Mutating a nanobody against a nucleotidyltransferase domain-containing protein

The target is a nucleotidyltransferase domain-containing protein from a Gammaproteobacteria bacterium.

Target sequence: MFSPYRRQLLARLLLRPDEQFHVRELARMTGISAGSLHRELKAMSESGLLLREKIGQQVFYRADTQCTIYAELAAIFRKTLGLAYLLRNALSGIAGKIQLAFVFGSMASGRQNPGSDIDVCVLGDVSLLEVVKALSTVQETLGREINPVVMTTRKFADQSAKQDRFVTRVASEPKVFVNGNEHDFAKLVEDRTTG

Starting nanobody, numbered sequentially along the chain: QVQLVESGGGSVQAGGSLRLSCAASGQSLFDYAWGWFRQAPGKEREGVAALDPIDGSTYYADSVKGRFTVSLDNAKNTVYLQMNSLKPEDTALYYCAASRSFIKRLLKPERYNYWGQGTQVTVSA

Predicted structure:
């Protein structure tokens, strides 16, 4: 199970195993708070996923490629990023109508199993029919059902302000962005909530 | 080790479009940062576009912003440069490049360890 913070950190660390990263760099790249970052890095280092090295007064982290499951984990992250780019390419013909798109559910959390569907949220001035048509070739390519949720950004923001169960759940769970990014998502949700 | 082969170059009239492809073999696209560079005769190699596949961030030279788009297709293990609204000053030999490390300034050629052989783009007035 991957927390939103753990997923972001692991993608950077596992897919750049020749790099060592200072904590400050990881914070800048991911936007993770210093406290959460220290907790996640510590946990991953203690589990054997990361090597911690002190060089002078600075602490650096890197992937431990000798970790028994390193290759499998790296492959999982390549597949999820690869899925995001497949979906982006499929949506390219309607991308001008899309404000945000992301994978959520089991595929985004790393809890997928062989039969798992792909849950995709598409926010924009686009119809469900347009999205289903665009994604049909990806569904065939992957041999998995794709379950799109399609609405306008205004409707999503209004539902967020009303504490809608779907929107509240999606806001708190891991996402793999297809169009847009975490910052764009946060603006949409936070504009409607009390800070 | 990644091996890179560019294609899609050619001659077009000003205002036209071309799409350059960089086929990567041997490694996953997600193991590298990707850059497109160009070199006109008598000039130094300059960065055109770059992509960080982990978060999808893209970077462009000011001279091509709004006209060029870098992307990737994981199914084909290929990186693309879509070039629209081409101008005669875009005439150059275009290179695809890959880097294992790209914390900063992905448009600098010294950041890149692996290079293709280049594909010529010629834009007539």

All structures and effects on binding described here come from a prediction model, so they are plausible estimates rather than measurements.

Round 1 makes the binder mutations Asp31→Leu in CDR1 and Gly56→Ala in CDR2, and the pair is predicted to be severely damaging. Asp31 forms a salt bridge with the target's Arg78, which leucine cannot do, while Gly56 only grazes the target's Tyr85. The variant cannot be placed reliably, so neither mutation can be singled out. The starting design remains the parent sequence.

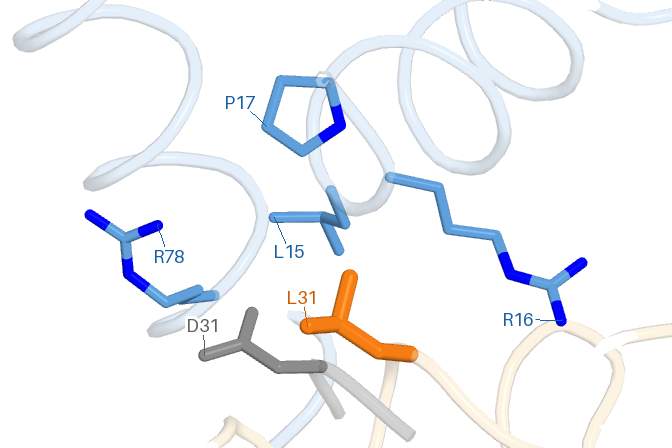
Asp31→Leu beside target Leu15, Arg16, Pro17 and Arg78, with the old side chain in gray, the new one in orange and target residues in blue. Each close-up shows one of several predicted models, with close polar atoms joined by dashes; some don't hold up in repeat predictions, and the text doesn't count them.

Round 2 combines Asp31→Leu with Phe102→Ser and Ile103→Lys in CDR3. Predicted affinity is higher. Leu31 gives up the salt bridge and merely brushes the target's Leu15 and Arg16. Where Phe102 rested against target Arg16, serine hydrogen-bonds to target Arg12. Lys103 keeps isoleucine's contact with target Glu19, and also lies against Phe21, bonds to the Gln20 backbone and pairs with Glu25. These polar contacts may outweigh the lost bridge. All three mutations enter the parent sequence.

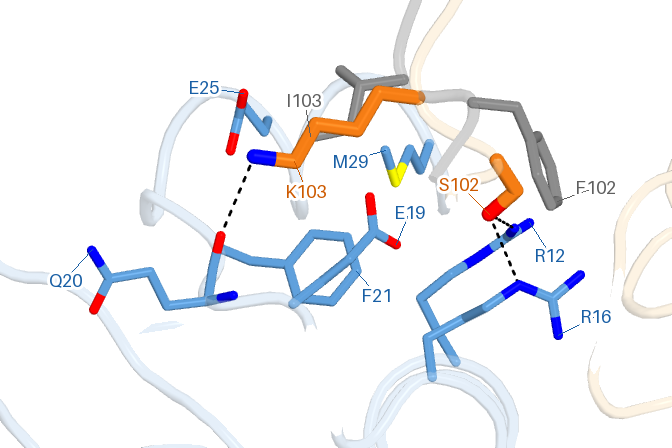
Phe102→Ser and Ile103→Lys among target Arg12, Arg16, Glu19, Gln20, Phe21 and Glu25.

In round 3, Phe30→Leu in CDR1 and Ser101→Thr in CDR3 are together expected to hurt. Phe30 lies on the target's Leu81, Gly82 and Tyr85. Leucine retains the backbone hydrogen bond to target Arg16 but loses Gly82, as does the binder's framework residue Asn74. Thr101 preserves serine's hydrogen bond to target Glu19, so poorer coverage of the helix by the smaller side chain at 30 seems the likelier cause. Neither mutation is kept.

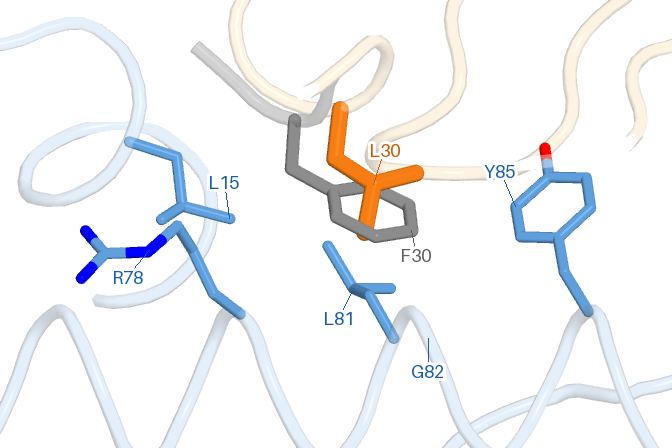
Phe30→Leu with target Leu15, Arg78, Leu81, Gly82 and Tyr85.

Round 4 introduces Leu31→Ser, Pro53→Asp and Ser102→Thr, one in each CDR, and predicted affinity is much lower. In the parent sequence, Pro53 sits against the target's Tyr85 and makes a backbone hydrogen bond to it, Ser102 bonds to target Arg12, and Leu31 makes little contact. No dependable complex emerges for the variant. Losing proline's rigid ring may loosen CDR2, though the other mutations could contribute. The parent sequence stands.

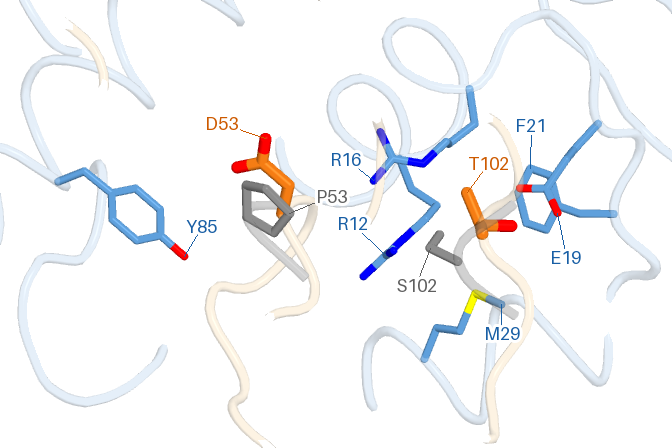
Ser102→Thr and Pro53→Asp, overlaid on the parent's pose, with target Arg12, Arg16, Glu19 and Tyr85.

Round 5 tries Tyr32→Glu, Asp52→Trp and Ser101→Arg, a set predicted to be highly damaging. Asp52 in CDR2 forms salt bridges with the target's Arg12 and Arg16, a role that bulky, neutral tryptophan cannot fill. Tyr32 in CDR1 has a backbone hydrogen bond to target Arg16, and Ser101 bonds to target Glu19. Lost charge pairing is a reasonable suspect, but the new contacts are too uncertain to confirm it. The set is discarded.

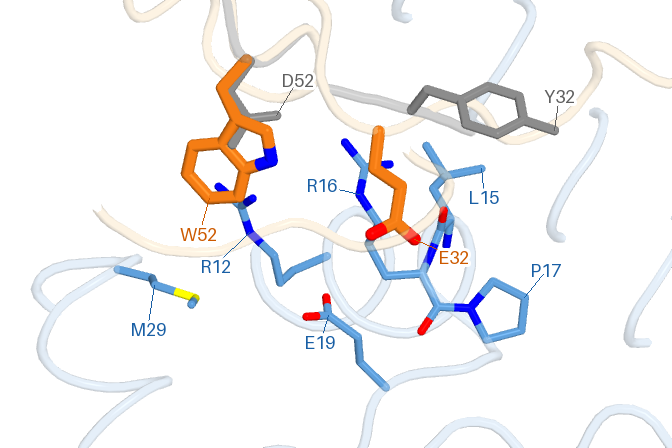
Asp52→Trp and Tyr32→Glu, overlaid on the parent's pose, near target Arg12, Leu15, Arg16 and Pro17.

Round 6 changes two CDR2 residues, Leu51→Trp and Pro53→Arg, and is expected to hurt greatly. Both original residues lie by the target's Tyr85, leucine at the edge of contact and proline directly against it. Two much larger side chains may crowd this spot or reshape the loop, although the model offers no trustworthy arrangement to inspect. The parent sequence is unchanged.

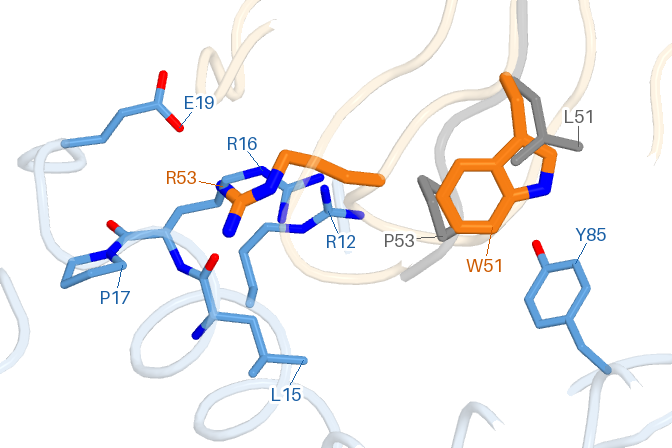
Pro53→Arg and Leu51→Trp, overlaid on the parent's pose, with target Arg12, Leu15, Arg16 and Tyr85.

With Leu31→Ser and Pro53→Ile in round 7, predicted affinity is again far lower. Serine removes a nonpolar side chain near the target's Leu15 and Arg16. Isoleucine could in principle pack against target Tyr85, but it does not restrain the backbone as proline does. Acidic, basic and hydrophobic replacements at 53 have now all left the binding mode uncertain, which suggests that the ring matters, though none was tried alone. Both mutations are dropped.

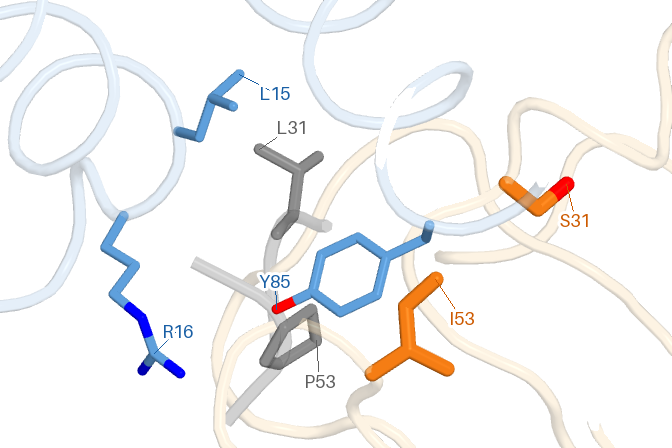
Pro53→Ile and Leu31→Ser beside target Leu15, Arg16 and Tyr85.

Round 8 pairs Ala33→Tyr in CDR1 with Asp55→Glu in CDR2, and is predicted to be advantageous. Alanine hardly reaches the target's Arg16, whereas tyrosine lies against it and forms a hydrogen bond. Glu55 keeps the salt bridge to target Arg12 and, being one methylene longer, adds packing. Elsewhere, Leu31 settles against target Pro17 and Ser102 loses its bond to Arg12. Better reach toward the two arginines plausibly explains the gain, and both mutations are carried forward.

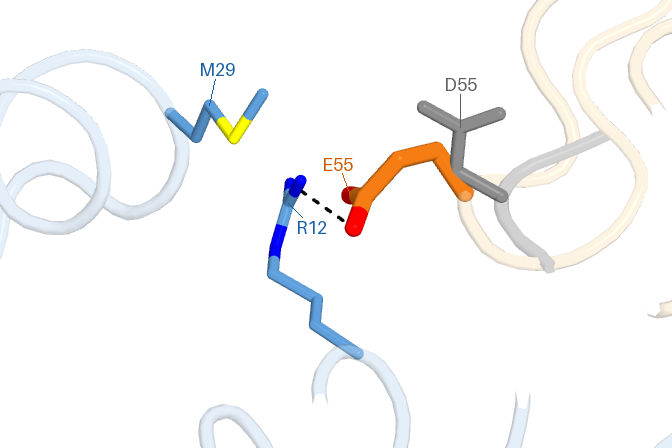
Asp55→Glu with target Arg12 and Met29.

Round 9 makes Tyr33→Pro and Glu55→Asp, which are expected to hurt badly. Proline cannot supply tyrosine's hydrogen bond to the target's Arg16 and may distort CDR1. Aspartate at 55 previously paired with target Arg12, so proline is the stronger suspect, though there is no reliable structure to check. The parent sequence keeps Tyr33 and Glu55.

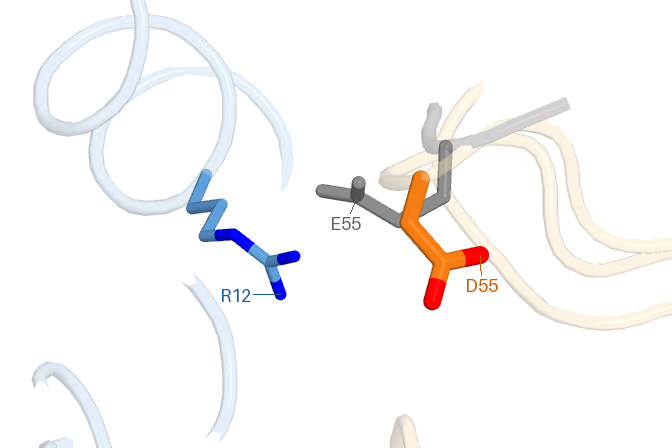
Glu55→Asp, overlaid on the parent's pose, beside target Arg12.

Round 10 brings Leu31→Val and Gly56→Trp, and predicted affinity falls steeply. The shorter valine loses leucine's packing against the target's Pro17 and only skims Leu15 and Arg16. Tryptophan lies across target Ala84, Tyr85 and Arg88, where glycine made almost no contact. Added contact thus guarantees nothing: the large ring may strain CDR2, or the loss at 31 may dominate. Neither is retained.

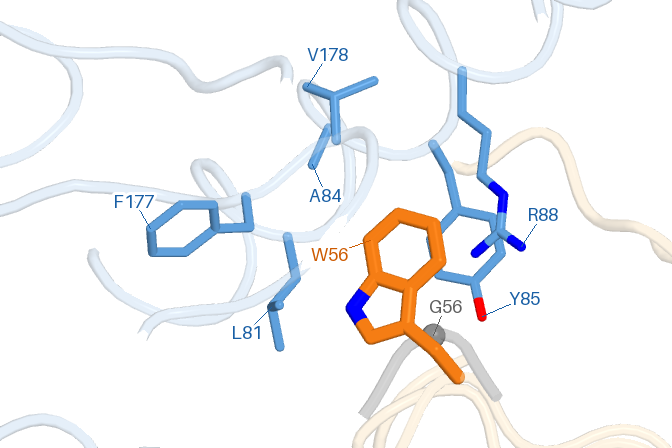
Gly56→Trp with target Leu81, Ala84, Tyr85 and Arg88.

In round 11, Gly56→Ala and the CDR3 mutation Ser99→Leu are expected to help. Alanine, like glycine, just grazes the target's Tyr85 and Arg88, and position 99 has no persistent target contact before or after. The contacts do not explain the gain. Gly56→Ala also appeared in the unfavorable pair of round 1, a reminder that outcomes belong to combinations. Both mutations join the parent sequence.

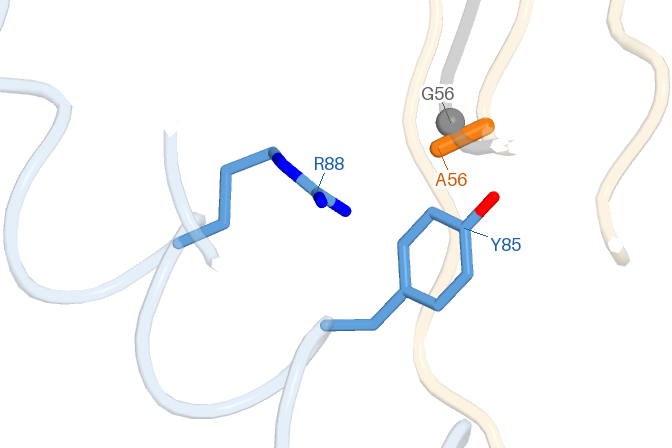
Gly56→Ala beside target Tyr85 and Arg88.

Round 12 alters CDR1 with Phe30→Leu, Tyr32→Glu and Tyr33→Asp, and is predicted to be very damaging. In the parent sequence, Phe30 now nestles among the target's Leu15, Arg78, Leu81 and Tyr85. Tyr32 holds its backbone bond to target Arg16, while Tyr33 rests on that arginine and bonds to target Arg12 and Glu19. Removing three aromatic rings at once may undermine the loop's packing and shape. The variant finds no convincing placement and is set aside.

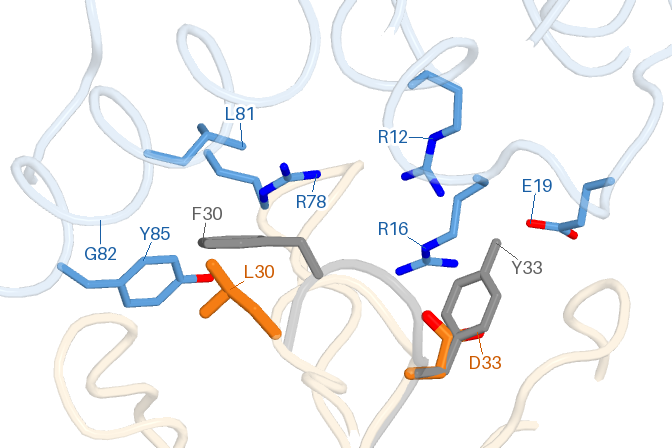
Phe30→Leu and Tyr33→Asp, overlaid on the parent's pose, with target Arg12, Arg16, Glu19, Arg78, Leu81 and Tyr85.

Round 13 tests Phe30→Gln and Arg100→Leu. Predicted affinity is much lower. Glutamine puts a polar amide at phenylalanine's largely nonpolar site, and leucine in CDR3 cannot reproduce Arg100's salt bridge to the target's Asp18. Either loss could be responsible, and the variant's own contacts remain unresolved. The parent sequence stays as it is.

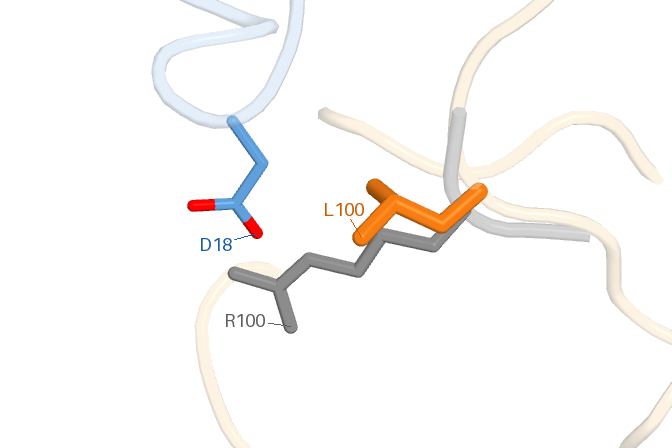
Arg100→Leu, overlaid on the parent's pose, beside target Asp18.

Round 14, with Pro53→Ala and Lys103→Arg, is expected to hurt severely. Lys103 by now makes only glancing contact with the target's Glu19, and arginine preserves its charge. Pro53 still has its backbone bond to target Tyr85. The complex is again poorly defined, consistent with a need for proline's geometry, although a cost from the larger arginine cannot be excluded. Neither mutation is adopted.

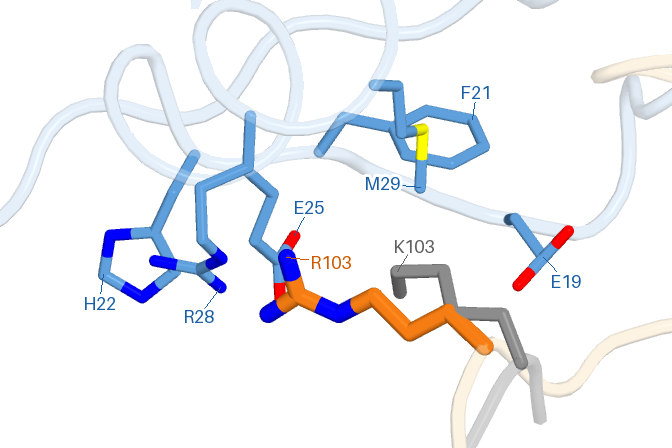
Lys103→Arg, overlaid on the parent's pose, near target Glu19, Phe21, Glu25 and Arg28.

Round 15 restores two starting residues through Leu31→Asp and Tyr33→Ala, and is predicted to be strongly damaging. Asp31 trades packing on the target's Pro17 for the old salt bridge to Arg78. Ala33 loses the bonds to target Arg12 and Glu19 and scarcely meets Arg16. The binder also shifts: it gains contacts with target Gly82 and Tyr85, but Phe30 leaves target Leu15 and Arg78, and Asp52 loses its bridge to target Arg12. The recovered salt bridge apparently cannot repay these losses, and the parent sequence is retained.

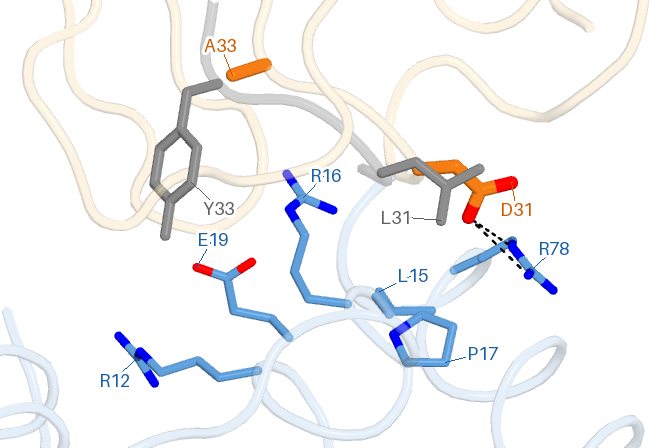
Leu31→Asp and Tyr33→Ala with target Arg12, Arg16, Pro17, Glu19 and Arg78.

Round 16 makes Tyr33→Glu and, in CDR3, Lys108→Ser, and predicted affinity is higher. Glutamate replaces tyrosine's hydrogen bonds and packing with salt bridges to the target's Arg12 and Arg16. Ser102 gains hydrogen bonds to both arginines and Leu51 packs against target Tyr85, while Leu31 leaves target Pro17. Neither residue at 108 makes lasting contact. Charge pairing at 33 is the most visible explanation, though removing a positive charge at 108 may contribute. Both mutations are kept.

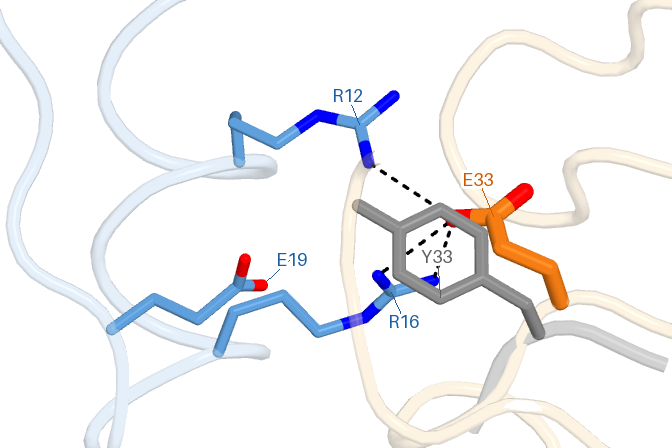
Tyr33→Glu with target Arg12, Arg16 and Glu19.

This variant is the best design overall, with predicted affinity far higher than at the start. It carries Asp31→Leu, Ala33→Glu, Asp55→Glu, Gly56→Ala, Ser99→Leu, Phe102→Ser, Ile103→Lys and Lys108→Ser.

Final sequence: QVQLVESGGGSVQAGGSLRLSCAASGQSLFLYEWGWFRQAPGKEREGVAALDPIEASTYYADSVKGRFTVSLDNAKNTVYLQMNSLKPEDTALYYCAALRSSKKRLLSPERYNYWGQGTQVTVSA

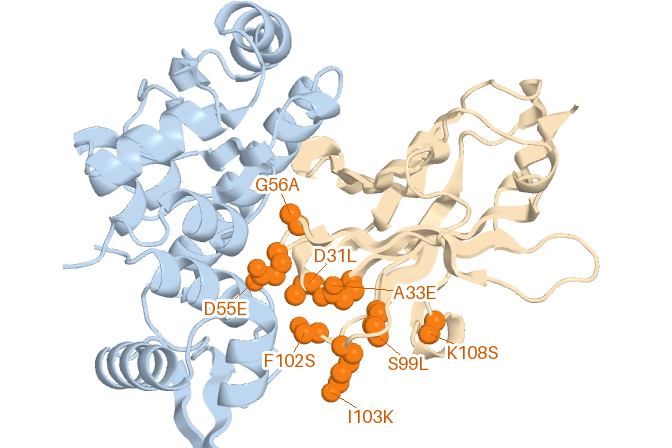
The final complex, with the target in pale blue, the binder in pale orange and side chains that differ from the start as orange spheres.

The predictions favor a binder that surrounds the target's Arg12 and Arg16 with acidic and hydrogen-bonding groups: Glu33, Asp52, Glu55 and a small polar Ser102, which also bonds to target Glu19. Binder positions 30 and 32 add backbone bonds to Arg16, hydrophobic Ile54 covers target Ala11 and Leu15, and positive Arg100 pairs with target Asp18. Around the target's Tyr85, they favor aromatic Phe30 and rigid Pro53, supported by Leu51 and framework Leu72. Leucine at 31 and a small residue at 56 complete the preferred pattern.

The predictions argue against replacing Pro53, removing the ring at 30 or the charges at 52 and 100, putting proline at 33 or returning it to alanine, and adding tryptophan at 51 or 56. Because every round changes several residues, each of these preferences is inferred from combinations.